# Minibinder variants against a DksA/TraR zinc finger protein

The target was a DksA/TraR C4-type zinc finger domain-containing protein from Pseudomonadota.

Target sequence: MAGQNMNHPDIDVEQITRQLHDARALLIDQSDESQESRATVMLDQQSVGRLSRMDALQGQAMAKAEEERRQVTIRRIDAALARLETGEFGECIECGEWIAVKRLEWDPTVLKCIECAD

Starting binder: GGPLTVEEQYRAKRRVKLEAFRRKRDAVQAELDQLMAEFDVGENRNTTRIFITLLKLQATKSNVRFFEGELA

The predicted pose of the binder on its target:
């Protein structure tokens, strides 16, 4: 039964750890690649039309929102890595049951089983 | 009608962008479905690819939601 101080008994800890590190690295690369879009400069407002200005501001806001969501995901990955280290990985935080192995293999950052996630 | 106002032109551009993001979301969903199907039959066990694609799907869904809120 979940609730003991141990990782989910049926997961491959080494595989999940690699999966989390690989995803984290990709997200960092994406954050670096999107830096220019988030930093769109307003210097051209007087030299461009109103529609182009509105479009540029929307693009910047979207890129900033995307970066915020990306950083949240990175923190979730780091939290999952911490749970693996402390022997707390794979327990549903609401009902205390083990989360299904396939669910954890597909998304190792989930905190709730499928029944509690809705 | 007469020529579109600036506001109407902007909304039309936003609608086109929303449909493009919906197509991207649907394409990523289809990719994820294929990867999961291959995983289920044992042909592809790349769970890292599945997880990354799931994260991408979440991002495209958020982008669609962002544009839907702006058109409301």
């Amino acid at each position: 039964m979940a609730g003991q101080n141990m990782n989910h008994p049926d997961i491959d800890v080494e595989q999940i750890t690699r999966q989390l590190h690989d995803a984290r690295a990709l997200l960092i690369d994406q954050s670096d690649e999107s830096q220019e879009s988030r930093a769109t400069v307003m210097l051209d407002q007087q030299s461009v039309g109103r529609l182009s200005r509105m479009d540029a501001l929307q693009g910047q806001a979207m890129a900033k929102a995307e970066e915020e969501r990306r950083q949240v995901t990175i923190r979730r990955i780091d939290a999952a890595l911490a749970r693996l280290e402390t022997g707390e990985f794979g327990e549903c935080i609401e009902c205390g049951e083990w989360i299904a192995v396939k669910r954890l293999e597909w998304d190792p950052t989930v905190l709730k089983c499928i029944e509690c996630a809705d | 009608g007469g020529p579109l106002t600036v506001e109407e032109q902007y909304r039309a551009k936003r609608r086109v962008k929303l449909e493009a993001f919906r197509r991207k979301r649907d394409a990523v969903q289809a990719e994820l479905d294929q990867l999961m199907a291959e995983f289920d039959v044992g042909e592809n066990r790349n769970t890292t690819r599945i997880f990354i694609t799931l994260l991408k799907l979440q991002a495209t869904k958020s982008n669609v939601r962002f544009f839907e809120g702006e058109l409301a």

All structures and effects on binding described here came from computation, not from measurement.

## Binder helix 2 and its partners on helix 1

The first variant carried I52F, on helix 2 of the binder, where Ile52 lay against the target's Ala23 and Leu26. The prediction suggested far poorer binding than for the starting design, which therefore remained the parent, the best design so far and the basis for the next edit. The variant could not be placed reliably on the target; perhaps a rigid ring was too bulky for that helical surface.

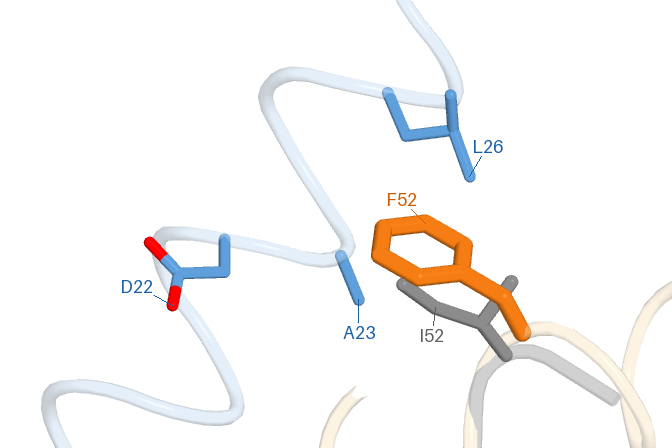
I52F laid onto the parent's pose, with the old side chain gray, the new one orange and target Asp22, Ala23 and Leu26 blue. In every panel, a dashed line is a polar contact in that particular model; the description keeps to bonds found in a majority of the models.

F39L/I52L put leucine at the same site and also in place of helix 1's Phe39, which rested on target Lys102 and Trp106. Next to the parent, this variant was predicted to bind far worse. No dependable complex emerged. Both edits preserved hydrophobicity, so shape probably mattered, although their effects could not be separated.

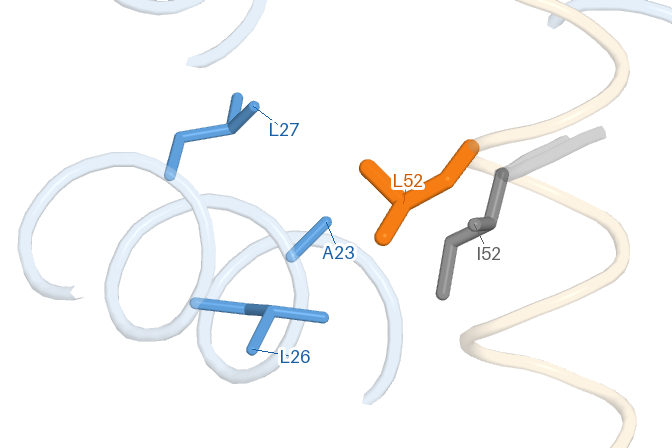
The I52L edit beside target Ala23, Leu26 and Leu27.

F51R replaced a helix 2 ring that reached the target's Gln19, Ala23, Trp106, Asp107 and Pro108. The mutant was expected to bind much less avidly than the parent. Its placement was uncertain, but Phe51 had bridged two distant stretches of the target chain, and a flexible, charged arginine was presumably a poor filling for the space between them.

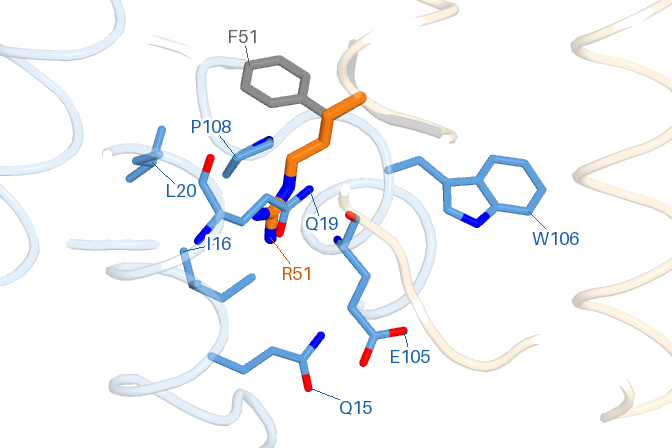
F51R on the parent's pose, among target Gln15, Ile16, Gln19, Leu20, Glu105, Trp106 and Pro108.

Y10Q/L55I changed both binder helices. Tyr10, on the first, touched target Met54 and hydrogen-bonded to Gln58, while Leu55, on the second, met target Thr73. The variant was dropped, with far weaker computed binding. It gave no trustworthy structure, and either the lost ring or isoleucine's branching close to the backbone could have been responsible.

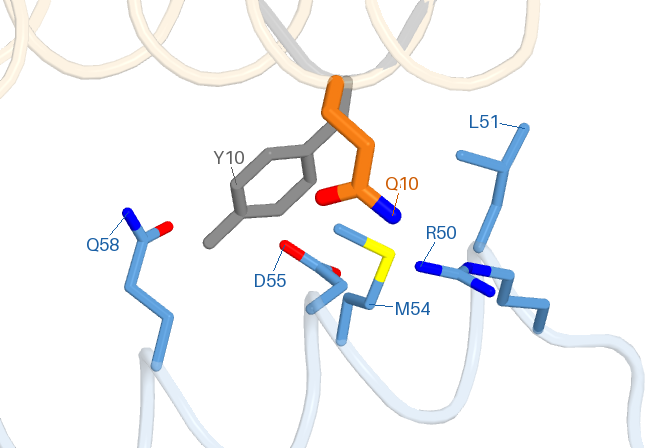
Y10Q overlaid on the parent's pose, with target Arg50, Leu51, Met54, Asp55 and Gln58.

## Around the target's Trp106 and Gln19

F39K put a lysine where the binder's ring had covered target Lys102 and Trp106. Modelling pointed to much poorer binding than the parent's. The new contacts were unresolved, but the edit likely gave up aromatic packing while bringing one positive charge close to another.

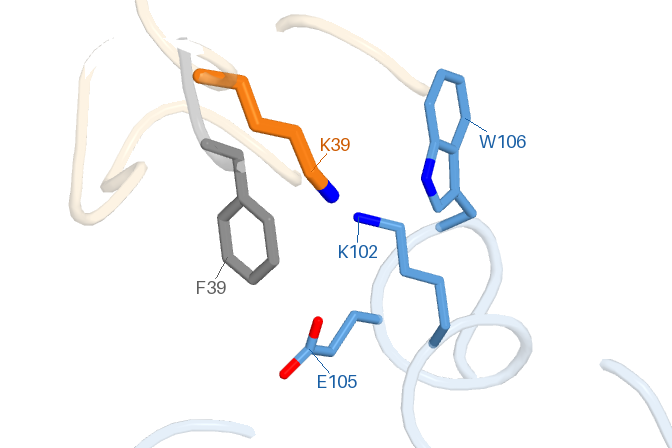
F39K with target Lys102, Glu105 and Trp106.

I50K altered the helix 2 isoleucine that also leaned on target Trp106. Compared with the parent, the variant bound far worse in the prediction. No clear binding mode was found. A branched hydrocarbon probably shielded the indole better than lysine, whose charged tip prefers water.

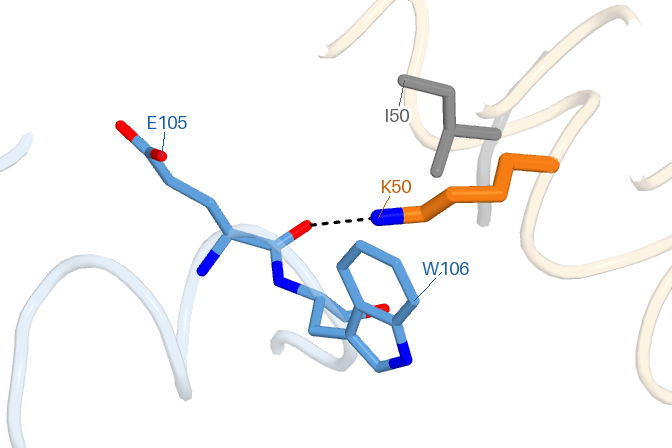
I50K next to target Glu105 and Trp106.

T47H lay near the start of helix 2, where Thr47 hydrogen-bonded to target Gln15, made a backbone hydrogen bond with Gln19 and touched Glu105. This mutant was expected to bind less avidly than the parent, a plain loss though smaller than the preceding ones. Its geometry was also in doubt. The larger imidazole may have been unable to reproduce threonine's short-range hydrogen bonding.

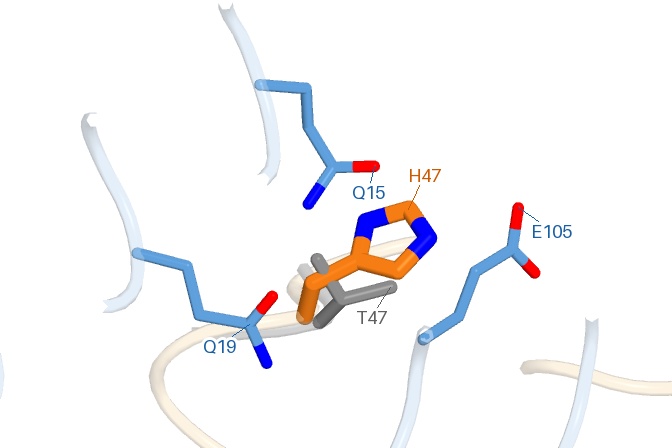
T47H with target Gln15, Gln19 and Glu105.

I50Y/F51Y placed tyrosines at two neighbouring binder positions, Ile50 on target Trp106 and Phe51 between the target's Ala23 and Pro108. It was set aside, as predicted binding fell far below the parent's. Without a reliable complex, extra bulk at position 50 and a buried hydroxyl at position 51 both remained plausible causes.

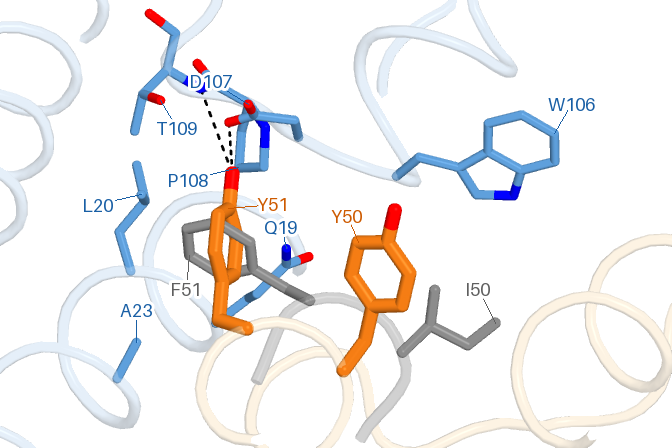
I50Y/F51Y amid target Gln19, Leu20, Ala23, Trp106, Asp107, Pro108 and Thr109.

K17A/F51A shortened that same Phe51 along with helix 1's Lys17, which formed a salt bridge with target Asp55 and a hydrogen bond with Gln58. The calculation suggested far poorer binding than the parent's and left the binder's position unsettled. Methyl groups could presumably replace neither the ion pair nor the ring, but the share of each edit was unknown.

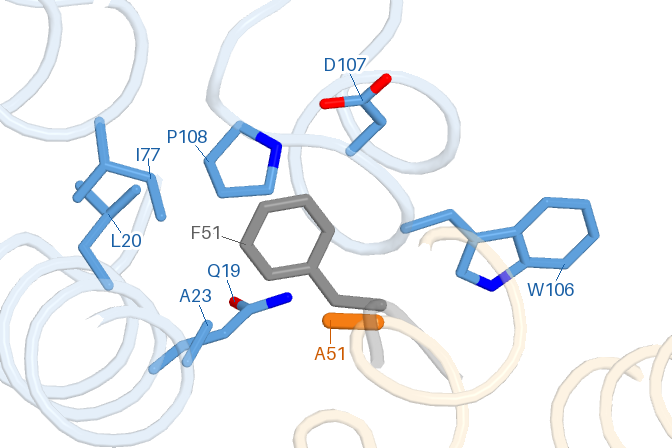
F51A on the parent's pose, surrounded by target Gln19, Leu20, Ala23, Ile77, Trp106, Asp107 and Pro108.

I50E brought an acid to the place where the binder's isoleucine met target Trp106. Set against the parent, it was modelled as binding far worse, again without a credible arrangement. Since lysine had fared similarly, the likely problem was the loss of a compact nonpolar contact, whatever the sign of the charge.

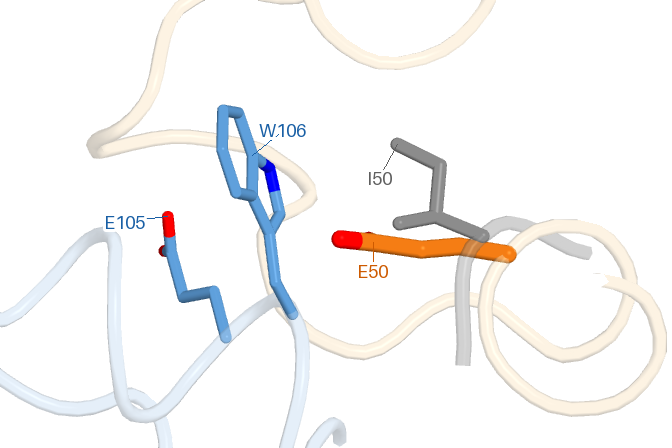
I50E superimposed on the parent's pose, near target Glu105 and Trp106.

## The target's Arg50–Gln58 stretch and the Trp106 patch

Y10R exchanged the binder tyrosine lying by target Met54 and Gln58 for arginine. The mutant was predicted to hold the target much less tightly than the parent did. Its contacts could not be assigned, but the ring's packing was probably missed, and the target's nearby Arg50 may have repelled the new charge.

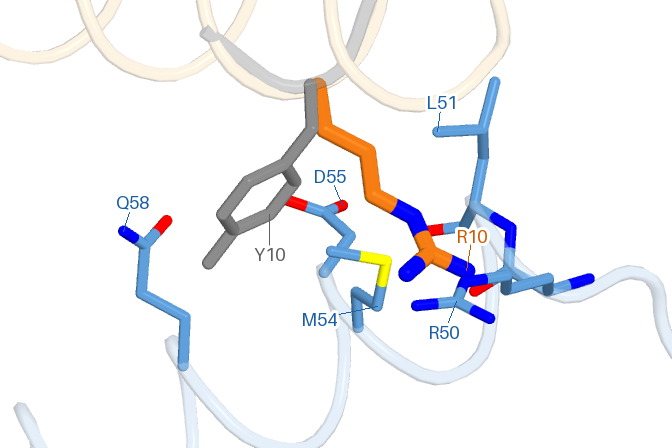
Y10R laid onto the parent's pose, with target Arg50, Leu51, Met54, Asp55 and Gln58.

F39R introduced arginine in place of the binder ring beside target Lys102 and Trp106. This one was discarded, its computed binding far worse than the parent's and its orientation uncertain. Although guanidinium can stack on tryptophan, the result matched F39K and suggested that this position needed an uncharged ring.

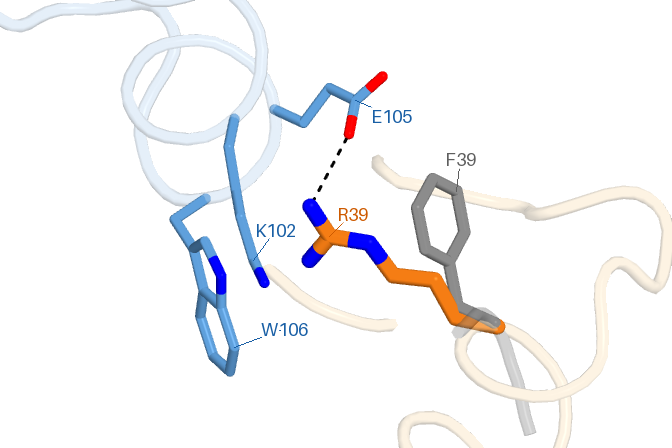
F39R alongside target Lys102, Glu105 and Trp106.

L54K changed the helix 2 leucine that sat against Asp107 in a target loop. The prediction indicated much poorer binding than the parent's. There was no convincing model in which to look for a salt bridge; any attraction to the aspartate apparently failed to repay the loss of leucine's packing.

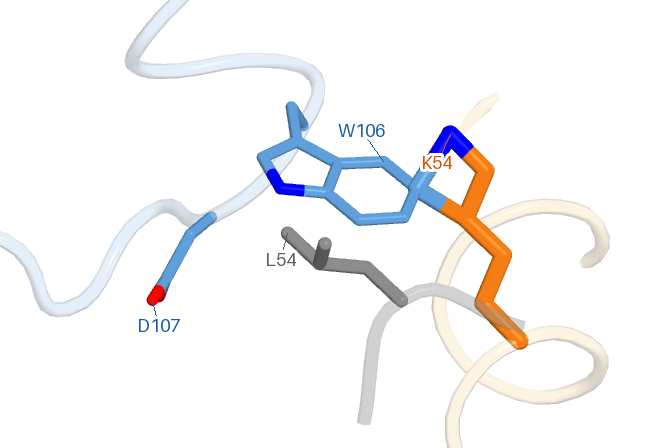
L54K with target Trp106 and Asp107.

Y10F removed only the hydroxyl from binder Tyr10, the residue that touched target Met54 and hydrogen-bonded to Gln58. Next to the parent, the variant was predicted to bind better, and it became the new parent. Phe10 lost the hydrogen bond but nestled against target Leu51, Met54 and Gln58, and binder Lys13 gained contact with that leucine too. The patch seemed to reward a nonpolar ring more than a hydroxyl that had to shed water to bind.

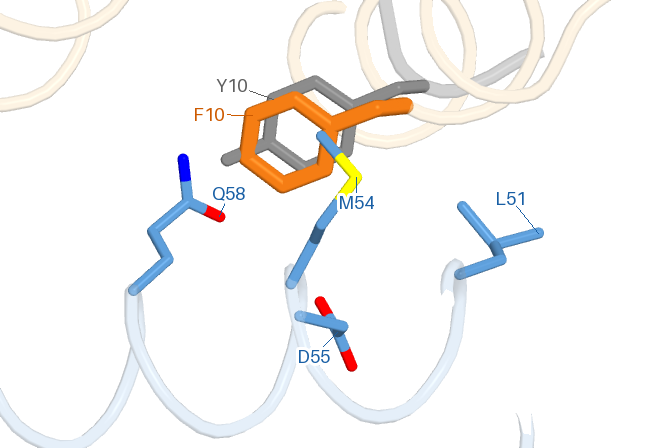
Y10F against target Leu51, Met54, Asp55 and Gln58.

M36R, made on the Y10F background, replaced a helix 1 methionine in contact with target Trp106. The mutant was expected to bind more avidly than its parent, and the edit was carried forward. Arg36 still lay against Trp106, so the contacts alone did not explain the gain. A cation–π interaction was one possibility, and if so it depended on position, given how arginine had fared in place of Phe39.

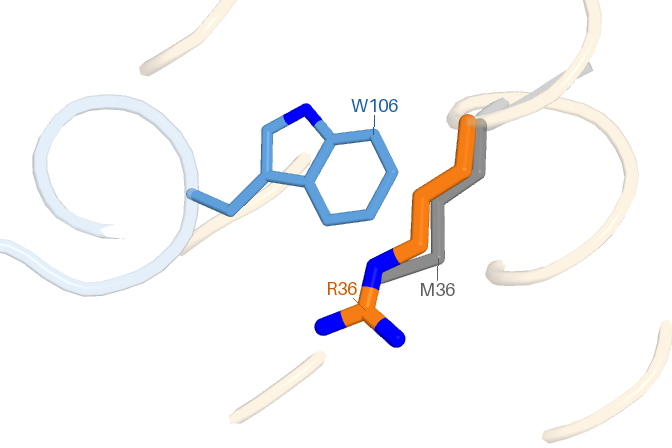
M36R beside target Trp106.

E7D/F39P edited both ends of helix 1. In the Y10F/M36R parent, Glu7 formed a salt bridge with target Arg50, and Phe39 still covered target Lys102 and Trp106. The variant was dropped, with far weaker predicted binding and no well-defined complex. Proline removed the ring and could have distorted the helix, though aspartate's shorter reach may also have contributed.

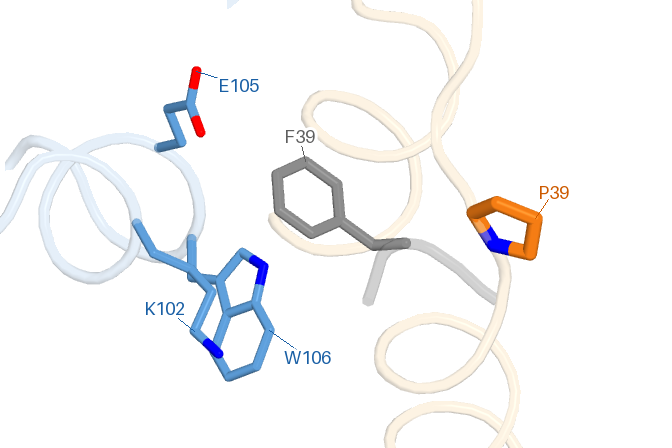
F39P on the parent's pose, with target Lys102, Glu105 and Trp106.

## Along the target from Asp55 to Thr73

K17R kept the positive charge on the binder residue that paired with target Asp55 and hydrogen-bonded to Gln58. Modelling suggested essentially unchanged binding, so the parent kept its lysine. Arg17 made the same salt bridge and hydrogen bond, implying that either long, basic side chain could serve.

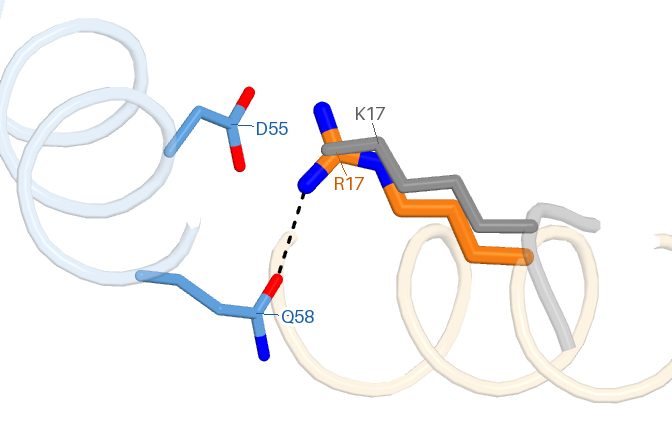
K17R with target Asp55 and Gln58.

K13R/S62G combined an edit on each helix. The parent's Lys13 lay along target Leu51 and formed a salt bridge with Asp55, whereas its Ser62 only grazed target Arg69. Relative to the parent, the variant was computed to bind better, and both edits were kept.

Arg13 retained the lysine's partners, and Gly62 remained at the fringe of the interface. Elsewhere, binder Phe51 picked up target Leu20, while binder Asn63 gained a hydrogen bond to target Arg69 and lost contact with Met62. A small resettling of the binder may have helped, but neither edit could be credited alone.

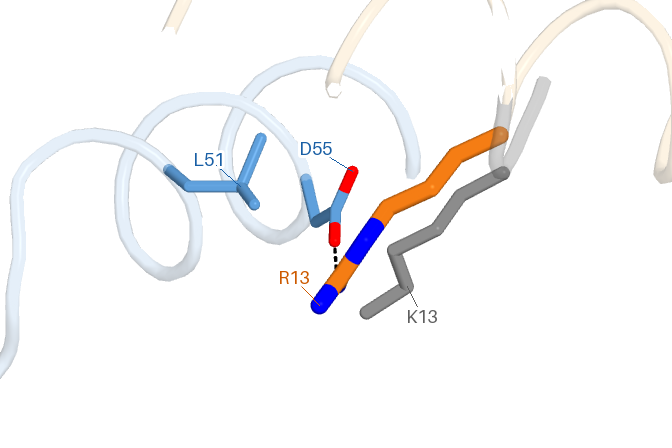
The K13R edit near target Leu51 and Asp55.

L55S put a small polar residue where the binder's leucine met target Thr73. The mutant was expected to bind far less avidly than the parent and was not kept. Ser55 scarcely reached Thr73, and other contacts went too: binder Asp40 no longer lay against target Trp106, binder Thr47 lost its hydrogen bond to target Gln15, and binder Phe51 parted from target Gln19. Leucine probably acted as a prop that kept this end of the binder seated.

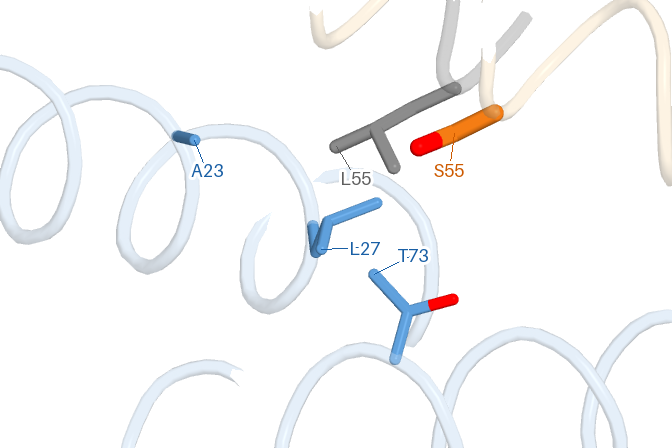
L55S with target Ala23, Leu27 and Thr73.

## The whole interface

The best design overall was Y10F/K13R/M36R/S62G. It was predicted to bind far better than the starting design, and its interface was modelled with confidence.

Final binder: GGPLTVEEQFRARRRVKLEAFRRKRDAVQAELDQLRAEFDVGENRNTTRIFITLLKLQATKGNVRFFEGELA

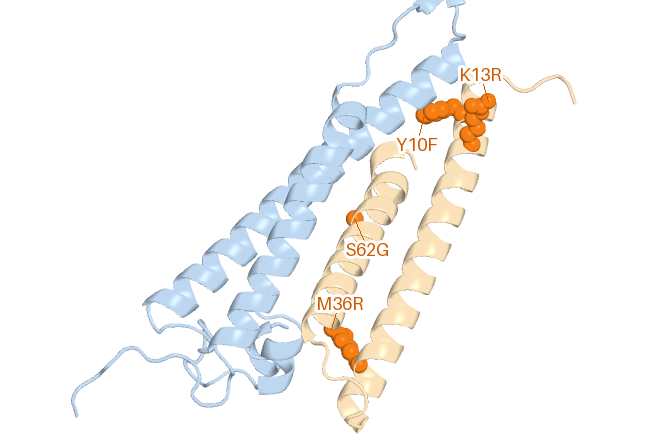
The final complex, with the target pale blue, the binder pale orange and the side chains that differ from the start as orange spheres.

The predictions favored a binder that engaged two regions of this target. In the first, around target Trp106 and Ala23, they favored closely fitted hydrophobic side chains: phenylalanine at binder positions 39 and 51, isoleucine at 50 and 52, and leucine at 54 and 55. Alongside these, the binder's small Thr47 supplied hydrogen bonding, and arginine was preferred to methionine at position 36.

In the second region, they favored a plain aromatic ring at binder position 10, against target Leu51 and Met54, with basic residues at binder positions 13 and 17 facing target Asp55. Lysine and arginine did equally well at 17, while Arg13 and Gly62 were supported only as a pair.

The changes to avoid, by these predictions, were positive charges at binder positions 10, 39, 51 and 54, either charge at 50, a bulky ring at 52, histidine at 47 and a small polar residue at 55. Even the conservative F39L/I52L pair was costly, so the modelled target appeared to want the shape of each side chain matched as well as its chemistry.